# A helix-and-loop minibinder on a bacterial peroxiredoxin

Target, a thioredoxin-dependent peroxiredoxin from Betaproteobacteria (possibly one domain of it): MTRRILARLAAFGLASIGLSPALAALDIGDPVPKFTATAALGGKAFTYSLADALAKGPVVVYFFPAAGTTDCNIEAHAFAEAMEQFEAVGASVIGVSADDIETLKDFSVKQCQSKFPVAADRSKVVIEGFDAVMQTRPDFANRLSYVVAPNGTVAYYYQNLNPDKHVERMLNALKALPKQTAQR
Starting binder, a 63-residue minibinder: QLPGMTPAEEFEAFEATLKRIFEEHGISPNNQVAVLRFMQGLPVNLDDEDEDSPESRARRRRQ

The two are predicted to dock like this:
């Protein structure tokens, strides 16, 4: 029954196809929401502006489910260890989750090593705008990373709940950008 | 759903539960499409991957 229904729905259009969590709703070339959010860097809260960051170069925007979990700690540590490589290609990094700002202040020091900011998106407005809700548990962000080009469009995306390859995929995509974004 | 759990504790408990259930059924708990299909009673395609990327989407279109 379900296989025959799915084949017919695919023939009729997008309504059933566009809901799959395996497909990032923001595709290469799509504009991103240029959000502001309360973020933590080195244990201190500040207002983060994606528009201001993009004026300086490409931005890696990565979403993670919950600060302080094993895989989120692994991923944050991997991004922190790679920050010199991101900076060498003119990029900055912002992590985003639905955690509160007090949780993220601690996370920014202990796991992000004070090397990059993490934004508190308790309302999930940013998470929803990037289509980064975890559909199996909608209270949490998905593990999903984007390269955002300076013009505010998606240059690359990588969704995987395994934290291990996000940094590598982001660096590779940044190196593949046109010269003006990679050099300056 | 335990009283007083932090979000981190809730998420790790959820992952542990998924891991037990879906590994017993041969489904990776990291394959969100397969997990959602199983939870919905839909056919599970075990060829689905744990990732979504431009590369993986291109591979799926060729199948």
């Amino acid at each position: 029954m379900t296989r025959r229904i799915l084949a017919r729905l695919a023939a009729f259009g997008l309504a059933s196809i566009g809901l799959s969590p395996a497909l990032a709703a923001l595709d290469i070339g799509d504009p991103v929401p240029k959000f502001t959010a309360t973020a933590a860097l080195g244990g201190k809260a500040f207002t983060y502006s994606l528009a201001d960051a993009l004026a300086k170069g490409p931005v890696v925007v990565y979403f993670f489910p919950a600060a302080g979990t094993t895989d989120c700690n692994i991923e944050a540590h991997a991004f922190a260890e790679a920050m010199e490589q991101f900076e060498a290609v003119g990029a900055s990094v912002i992590g985003v989750s639905a955690d509160d700002i007090e949780t993220l202040k601690d996370f920014s020091v202990k796991q992000c090593q004070s090397k990059f900011p993490v934004a508190a998106d308790r309302s999930k407005v940013v998470i929803e705008g990037f289509d980064a809700v975890m559909q199996t548990r909608p209270d949490f962000a998905n593990r999903l990373s984007y390269v955002v080009a300076p013009n505010g469009t998606v240059a690359y995306y990588y969704q995987n709940l395994n934290p291990d390859k996000h940094v590598e995929r982001m660096l590779n995509a940044l190196k593949a950008l046109p010269k003006q974004t990679a050099q300056r | 759903q335990l009283p007083g759990m932090t979000p981190a504790e809730e998420f790790e408990a959820f992952e542990a539960t998924l891991k037990r259930i879906f590994e017993e059924h041969g489904i990776s708990p990291n394959n969100q499409v397969a997990v959602l299909r199983f939870m919905q009673g839909l056919p599970v395609n075990l060829d689905d991957e744990d990732e979504d990327s431009p590369e993986s989407r291109a591979r799926r279109r060729r199948q």

Every structure and every binding outcome described here came from a structure prediction model; nothing was measured.

## The site on the target

Peroxiredoxins are enzymes that break down peroxides using a reactive cysteine. The modelled site combines a strand, Y156 to N160, with the loops around it: A24 to I28, P65 to T69, and V133 to N142. Greasy patches (P65, M134, F140, Y156, Y157) sit among charged residues, with D27, D71, D99 and D139 negative and R137 and R169 positive.

The starting binder met this surface in three places. Its helix 1 placed F11 against the target's P65, T69, M134 and F140, while E10 formed a salt bridge with R137. Helix 2 and the loop before it reached T136, N142 and L161. The loop before helix 3 and helix 3 itself lay along the tyrosine strand, near D27 and R169.

## Helix 1 and helix 3 against the loops

Round 1 tested F14->W, in the middle of helix 1. The modelled interaction stayed about the same, so the template was kept. F14 had rested against the target's T136 and R137, and W14 did likewise. One large aromatic ring probably stood in for another.

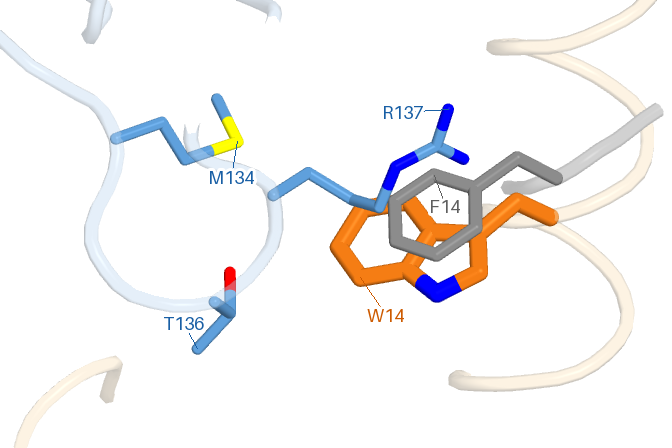
Close-up of F14->W, with the old side chain in gray, the new one in orange and the target's M134, T136 and R137 in blue. Each close-up shows one of several predicted models, with close polar atoms joined by dashes; the text counts only contacts that most of the models share.

Round 2 tested R57->Y, on helix 3. The change was predicted to diminish binding, and the template stood. R57 had formed a salt bridge with the target's D27 and had both hydrogen-bonded to and packed against Y157. Y57 kept only a marginal contact with Y157, and the whole binder shifted in the model. Tyrosine has no positive charge to offer D27, which is the likeliest reason for the loss.

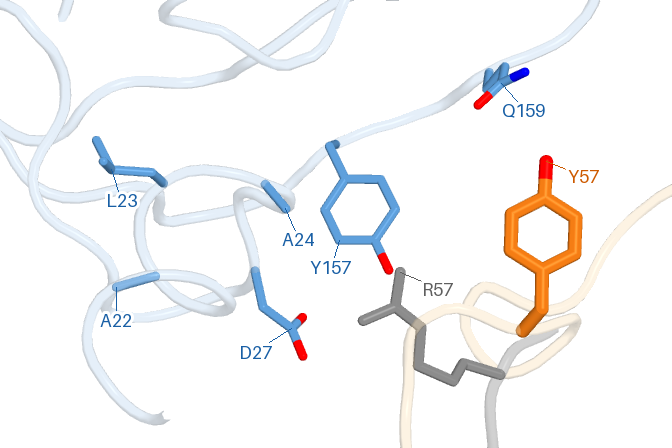
Close-up of R57->Y with the target's A22, L23, A24, D27, Y157 and Q159.

Round 3 put histidine at the same position, R57->H. By the model, this version too was less likely to bind, and R57 remained. H57 also lost the D27 salt bridge and most of its hold on Y157, and the pose moved again. Elsewhere the binder's D52 picked up a salt bridge with the target's R169, but the overall prediction was still worse. Histidine is shorter than arginine and much less reliably charged, which may explain the result.

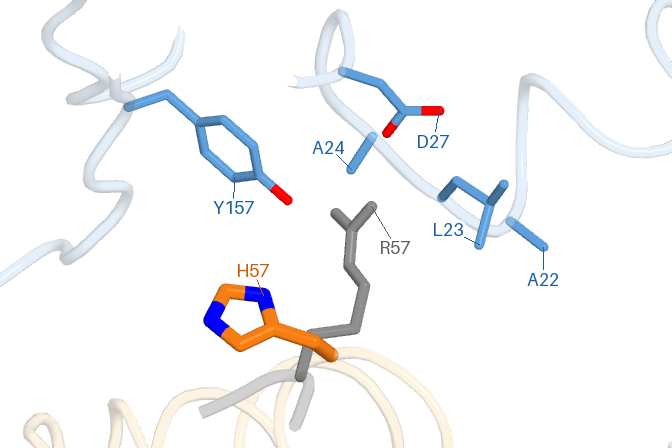
Close-up of R57->H with the target's A22, L23, A24, D27 and Y157.

Round 4 moved to the start of helix 1 with P7->W. Predicted binding was essentially unchanged, and the template was not replaced. P7 had only grazed the target's A66, D99 and F140, whereas W7 lay firmly against A66, D139 and F140. On helix 3, however, the binder's E55 lost its salt bridge with R169. The new aromatic contact may have been offset by that loss.

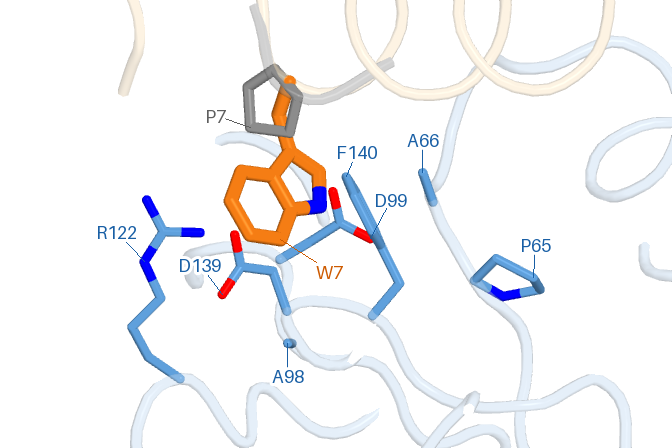
Close-up of P7->W with the target's P65, A66, A98, D99, R122, D139 and F140.

Round 5 returned to helix 3 with R57->E, a reversal of charge. The modelled interaction got weaker, and the template held. E57 found a new salt bridge with the target's R169 but gave up both D27 and Y157, and the pose shifted. A negative side chain is a poor match for D27, so the likely cost is again the missing positive charge.

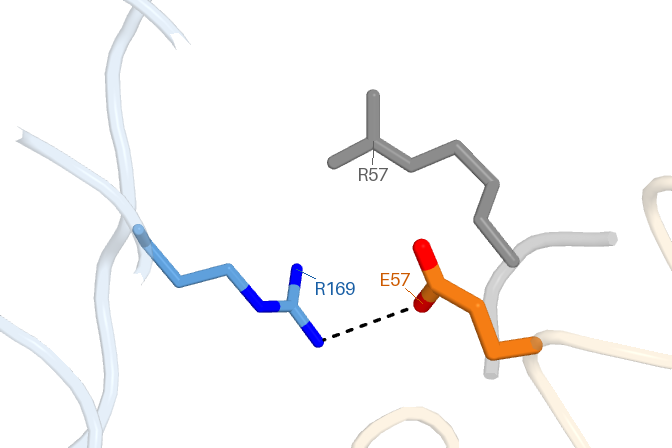
Close-up of R57->E with the target's R169, the old binder laid onto the new pose.

## The start of helix 1 and the loop before helix 3

Round 6 paired P7->R with F22->E, both on helix 1. Together they were predicted to boost binding, and both were carried into the template. R7 formed a salt bridge with the target's D99, hydrogen-bonded to the backbone of P65 and D139, and lay against A98 and F140. Residue 22 had no steady target contact before or after. A positive charge suits this acidic corner, so R7 is the natural candidate for the gain, but the two changes were never tested apart.

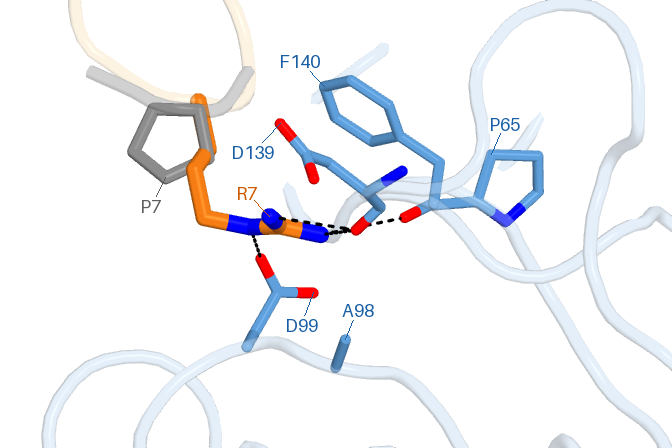
Close-up of P7->R with the target's P65, A98, D99, D139 and F140.

Round 7 tested S53->D, in the loop before helix 3. The modelled interaction got stronger, and D53 joined the template. S53 had sat at the edge of the target's Y156, Y157, Y158 and R169 without a firm contact; D53 made a salt bridge with R169. The binder's R61 also gained one with D27, although E55 let go of Y156. Since this change was made alone, the improvement belongs to it, most plausibly through the opposite charge offered to R169.

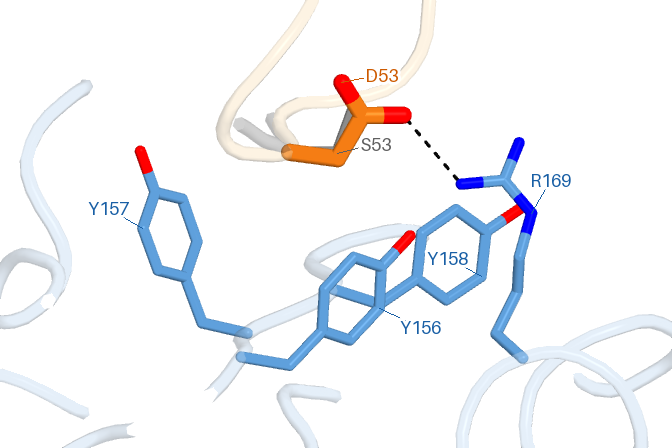
Close-up of S53->D with the target's Y156, Y157, Y158 and R169.

## The N30 loop and the middle of helix 1

Round 8 combined N30->Y, in the loop before helix 2, with P54->L, at the start of helix 3. The pair was predicted to diminish binding, so neither was kept. In the template, N30 hydrogen-bonded to the target's Q159 and to the backbone of L161; Y30 lost both bonds and leaned on L161 and N162 instead. P54 had nestled against I28, Y156 and Y157, while L54 held no steady contact. The pose also shifted, so the blame cannot be divided between the two.

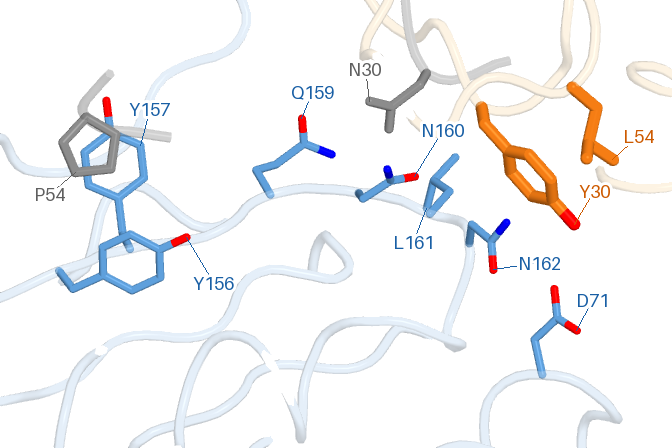
Close-up of N30->Y + P54->L with the target's D71, Y156, Y157, Q159, N160, L161 and N162.

Round 9 paired F14->N with E15->R, neighbors on helix 1. This version was less likely to bind, by the model, and the template was unchanged. R15 turned an unfavorable pairing of E15 with the target's D71 into a salt bridge. N14 gained a hydrogen bond to R137 but no longer touched T136. The smaller, polar side chain at 14 may have cost more than the new charge pair returned, though the joint test cannot prove it.

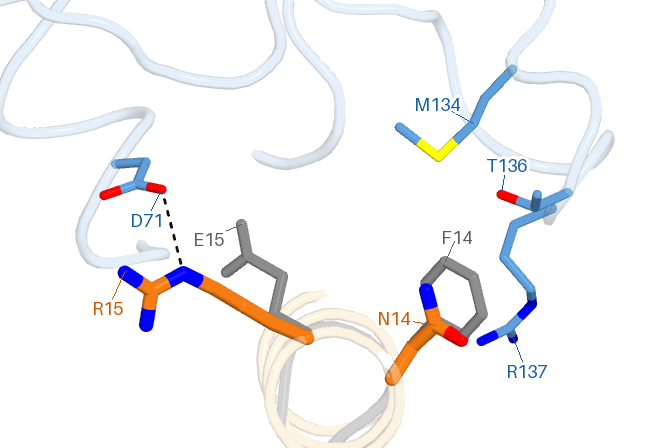
Close-up of F14->N + E15->R with the target's D71, M134, T136 and R137.

Round 10 combined A8->G with F14->R, also on helix 1. Here the predicted loss of binding was large, and both changes were dropped. G8 stayed near the same target loop as A8, with little change in contact. R14 faced the target's R137, positive against positive, and the binder's E10 lost its salt bridge with that same arginine. That clash of charge is a reasonable suspect, but glycine also tends to loosen a helix, and the two effects were not separated.

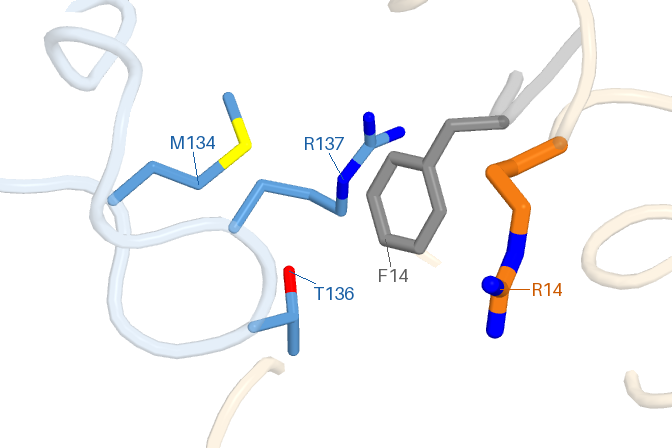
Close-up of F14->R with the target's M134, T136 and R137.

## From the binder's first residue to the helix 3 loop

Round 11 put the starting residues back at two positions, R7->P + D53->S. The modelled interaction got weaker, and the template kept R7 and D53. P7 lost the salt bridge with the target's D99 and the hydrogen bonds to the backbone of P65 and D139, and S53 lost the salt bridge with R169. The likely cause is the loss of two charge pairs, though their shares cannot be told apart.

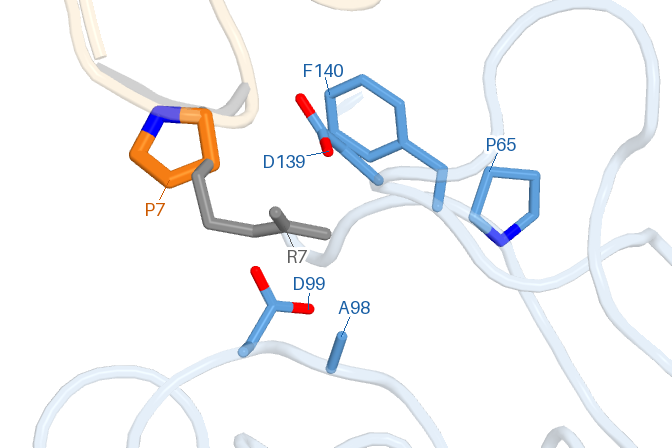
Close-up of R7->P with the target's P65, A98, D99, D139 and F140.

Round 12 tested D52->W, in the loop before helix 3. Predicted binding came out level, so D52 stayed. Before and after, residue 52 shared a backbone-to-backbone hydrogen bond with the target's Q159. Because that bond doesn't involve the side chain, a very different one could probably be tolerated.

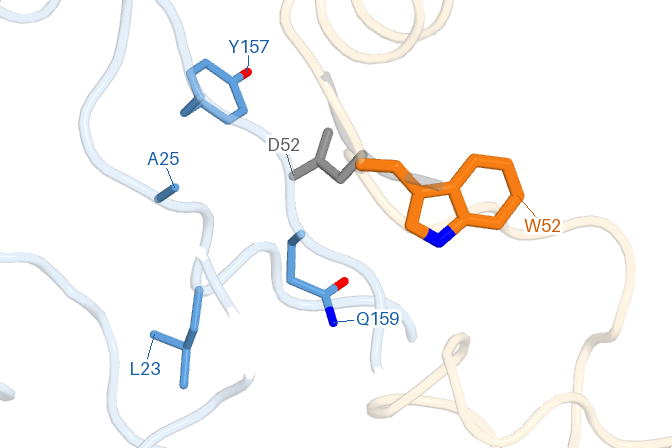
Close-up of D52->W with the target's L23, A25, Y157 and Q159.

Round 13 joined F14->E on helix 1 to N30->Y in the loop before helix 2. Together they were predicted to weaken binding, and the template was retained. E14 made a salt bridge with the target's R137, but E10 lost its own with that residue. Y30 hydrogen-bonded to D71 and gave up its bonds to Q159 and L161, while the binder's Q32 lost a hydrogen bond to the backbone of Q135. The new charge pair at R137 may simply have replaced the old one.

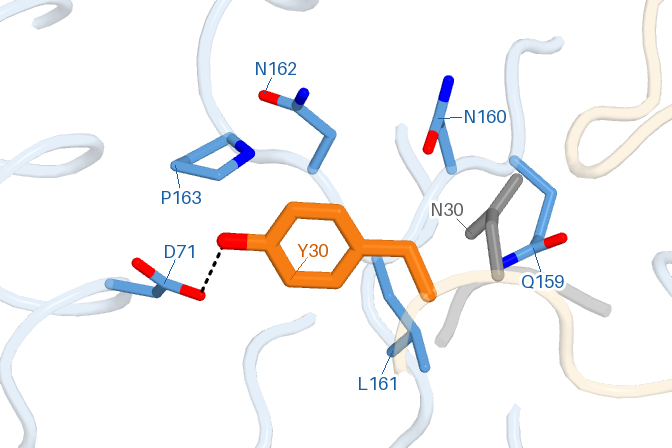
Close-up of N30->Y with the target's D71, Q159, N160, L161, N162 and P163.

Round 14 tested P54->A, at the start of helix 3. The model judged this version less likely to bind, and P54 was kept. A54 still touched the target's I28 and Y156 and gained a backbone-to-backbone hydrogen bond with Y157, but its side chain no longer covered that tyrosine. Alanine's smaller nonpolar surface is the probable reason.

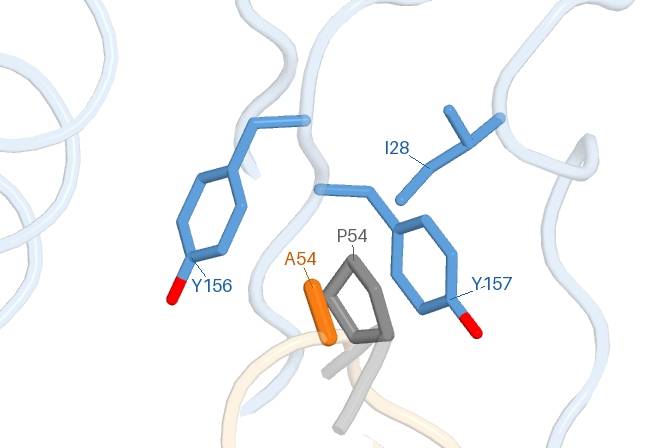
Close-up of P54->A with the target's I28, Y156 and Y157.

Round 15 tested Q1->L, at the very start of the chain. It made no real difference to predicted binding, and Q1 stayed. Q1 had only skimmed the target's D139, and L1 held no steady contact, so there was little to gain or lose.

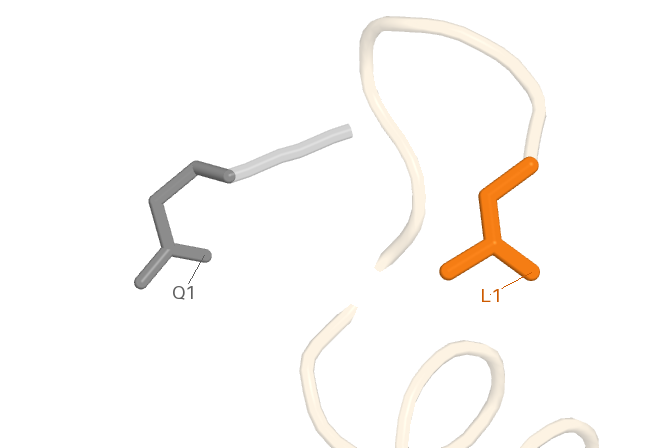
Close-up of Q1->L, the old binder laid onto the new pose, with no target residue near enough to be drawn.

Round 16 paired N45->P with E51->G, both in the long loop leading to helix 3. The pair was predicted to boost binding, and both entered the template. Residue 45 touched nothing on the target in either form. E51 had formed a salt bridge with R169 and lain against Y158 and N160; G51 merely came near Q159. Elsewhere, N30 gained a hydrogen bond to N160, and D52 settled against Y157. These contacts don't clearly explain the improvement, nor do they show which change mattered.

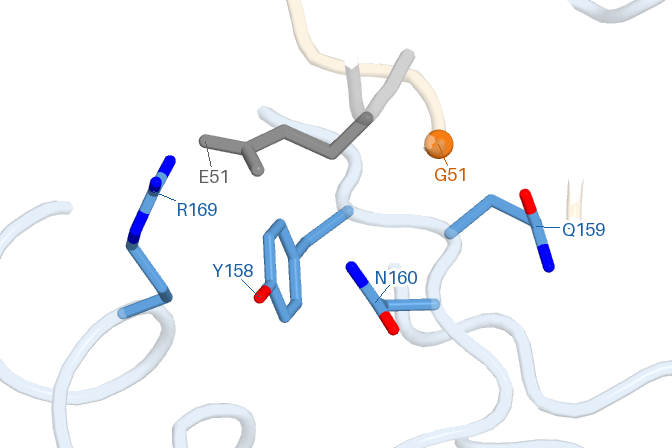
Close-up of E51->G with the target's Y158, Q159, N160 and R169.

The last template was the best design overall, with P7->R, F22->E, N45->P, E51->G and S53->D, and its predicted binding was far stronger than that of the start.

Final binder: QLPGMTRAEEFEAFEATLKRIEEEHGISPNNQVAVLRFMQGLPVPLDDEDGDDPESRARRRRQ

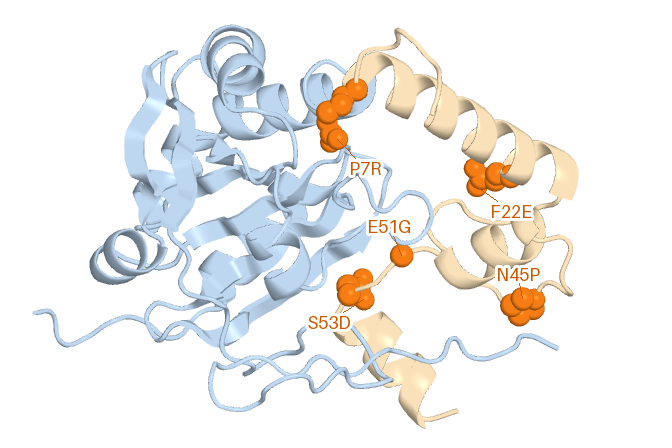
The whole final complex, with the target in pale blue, the binder in pale orange and the side chains that differ from the start as orange spheres.

## What this target wants from a binder

The predictions favor a binder that answers the target's charges one by one. Position 57 needs arginine, for D27 and Y157: tyrosine, histidine and glutamate each did worse there alone. Position 53 favors an acid facing R169, also shown by a single change. Position 7 seems to favor arginine beside D99, though that gain arrived together with F22->E; tryptophan there was merely neutral.

Between the charges, the surface favors snug nonpolar contact. Proline at 54 suits I28 and the tyrosines, and trimming it to alanine cost predicted binding. Position 14 accepts phenylalanine or tryptophan against T136 and R137. Asparagine, arginine and glutamate all appeared there in weaker designs, but always with a second change. Asparagine at 30 looks worth keeping for its hydrogen bonds along the strand, with the same caution, since tyrosine was tried only in company. F11 and E10 make central contacts in the model but were never varied.

The clearest thing to avoid is losing the positive charge opposite D27. Placing another positive charge against R137 also looks risky. Positions 1 and 52 appear forgiving, and the acid at 51 could be given up when proline was introduced at 45, for reasons the contacts leave open.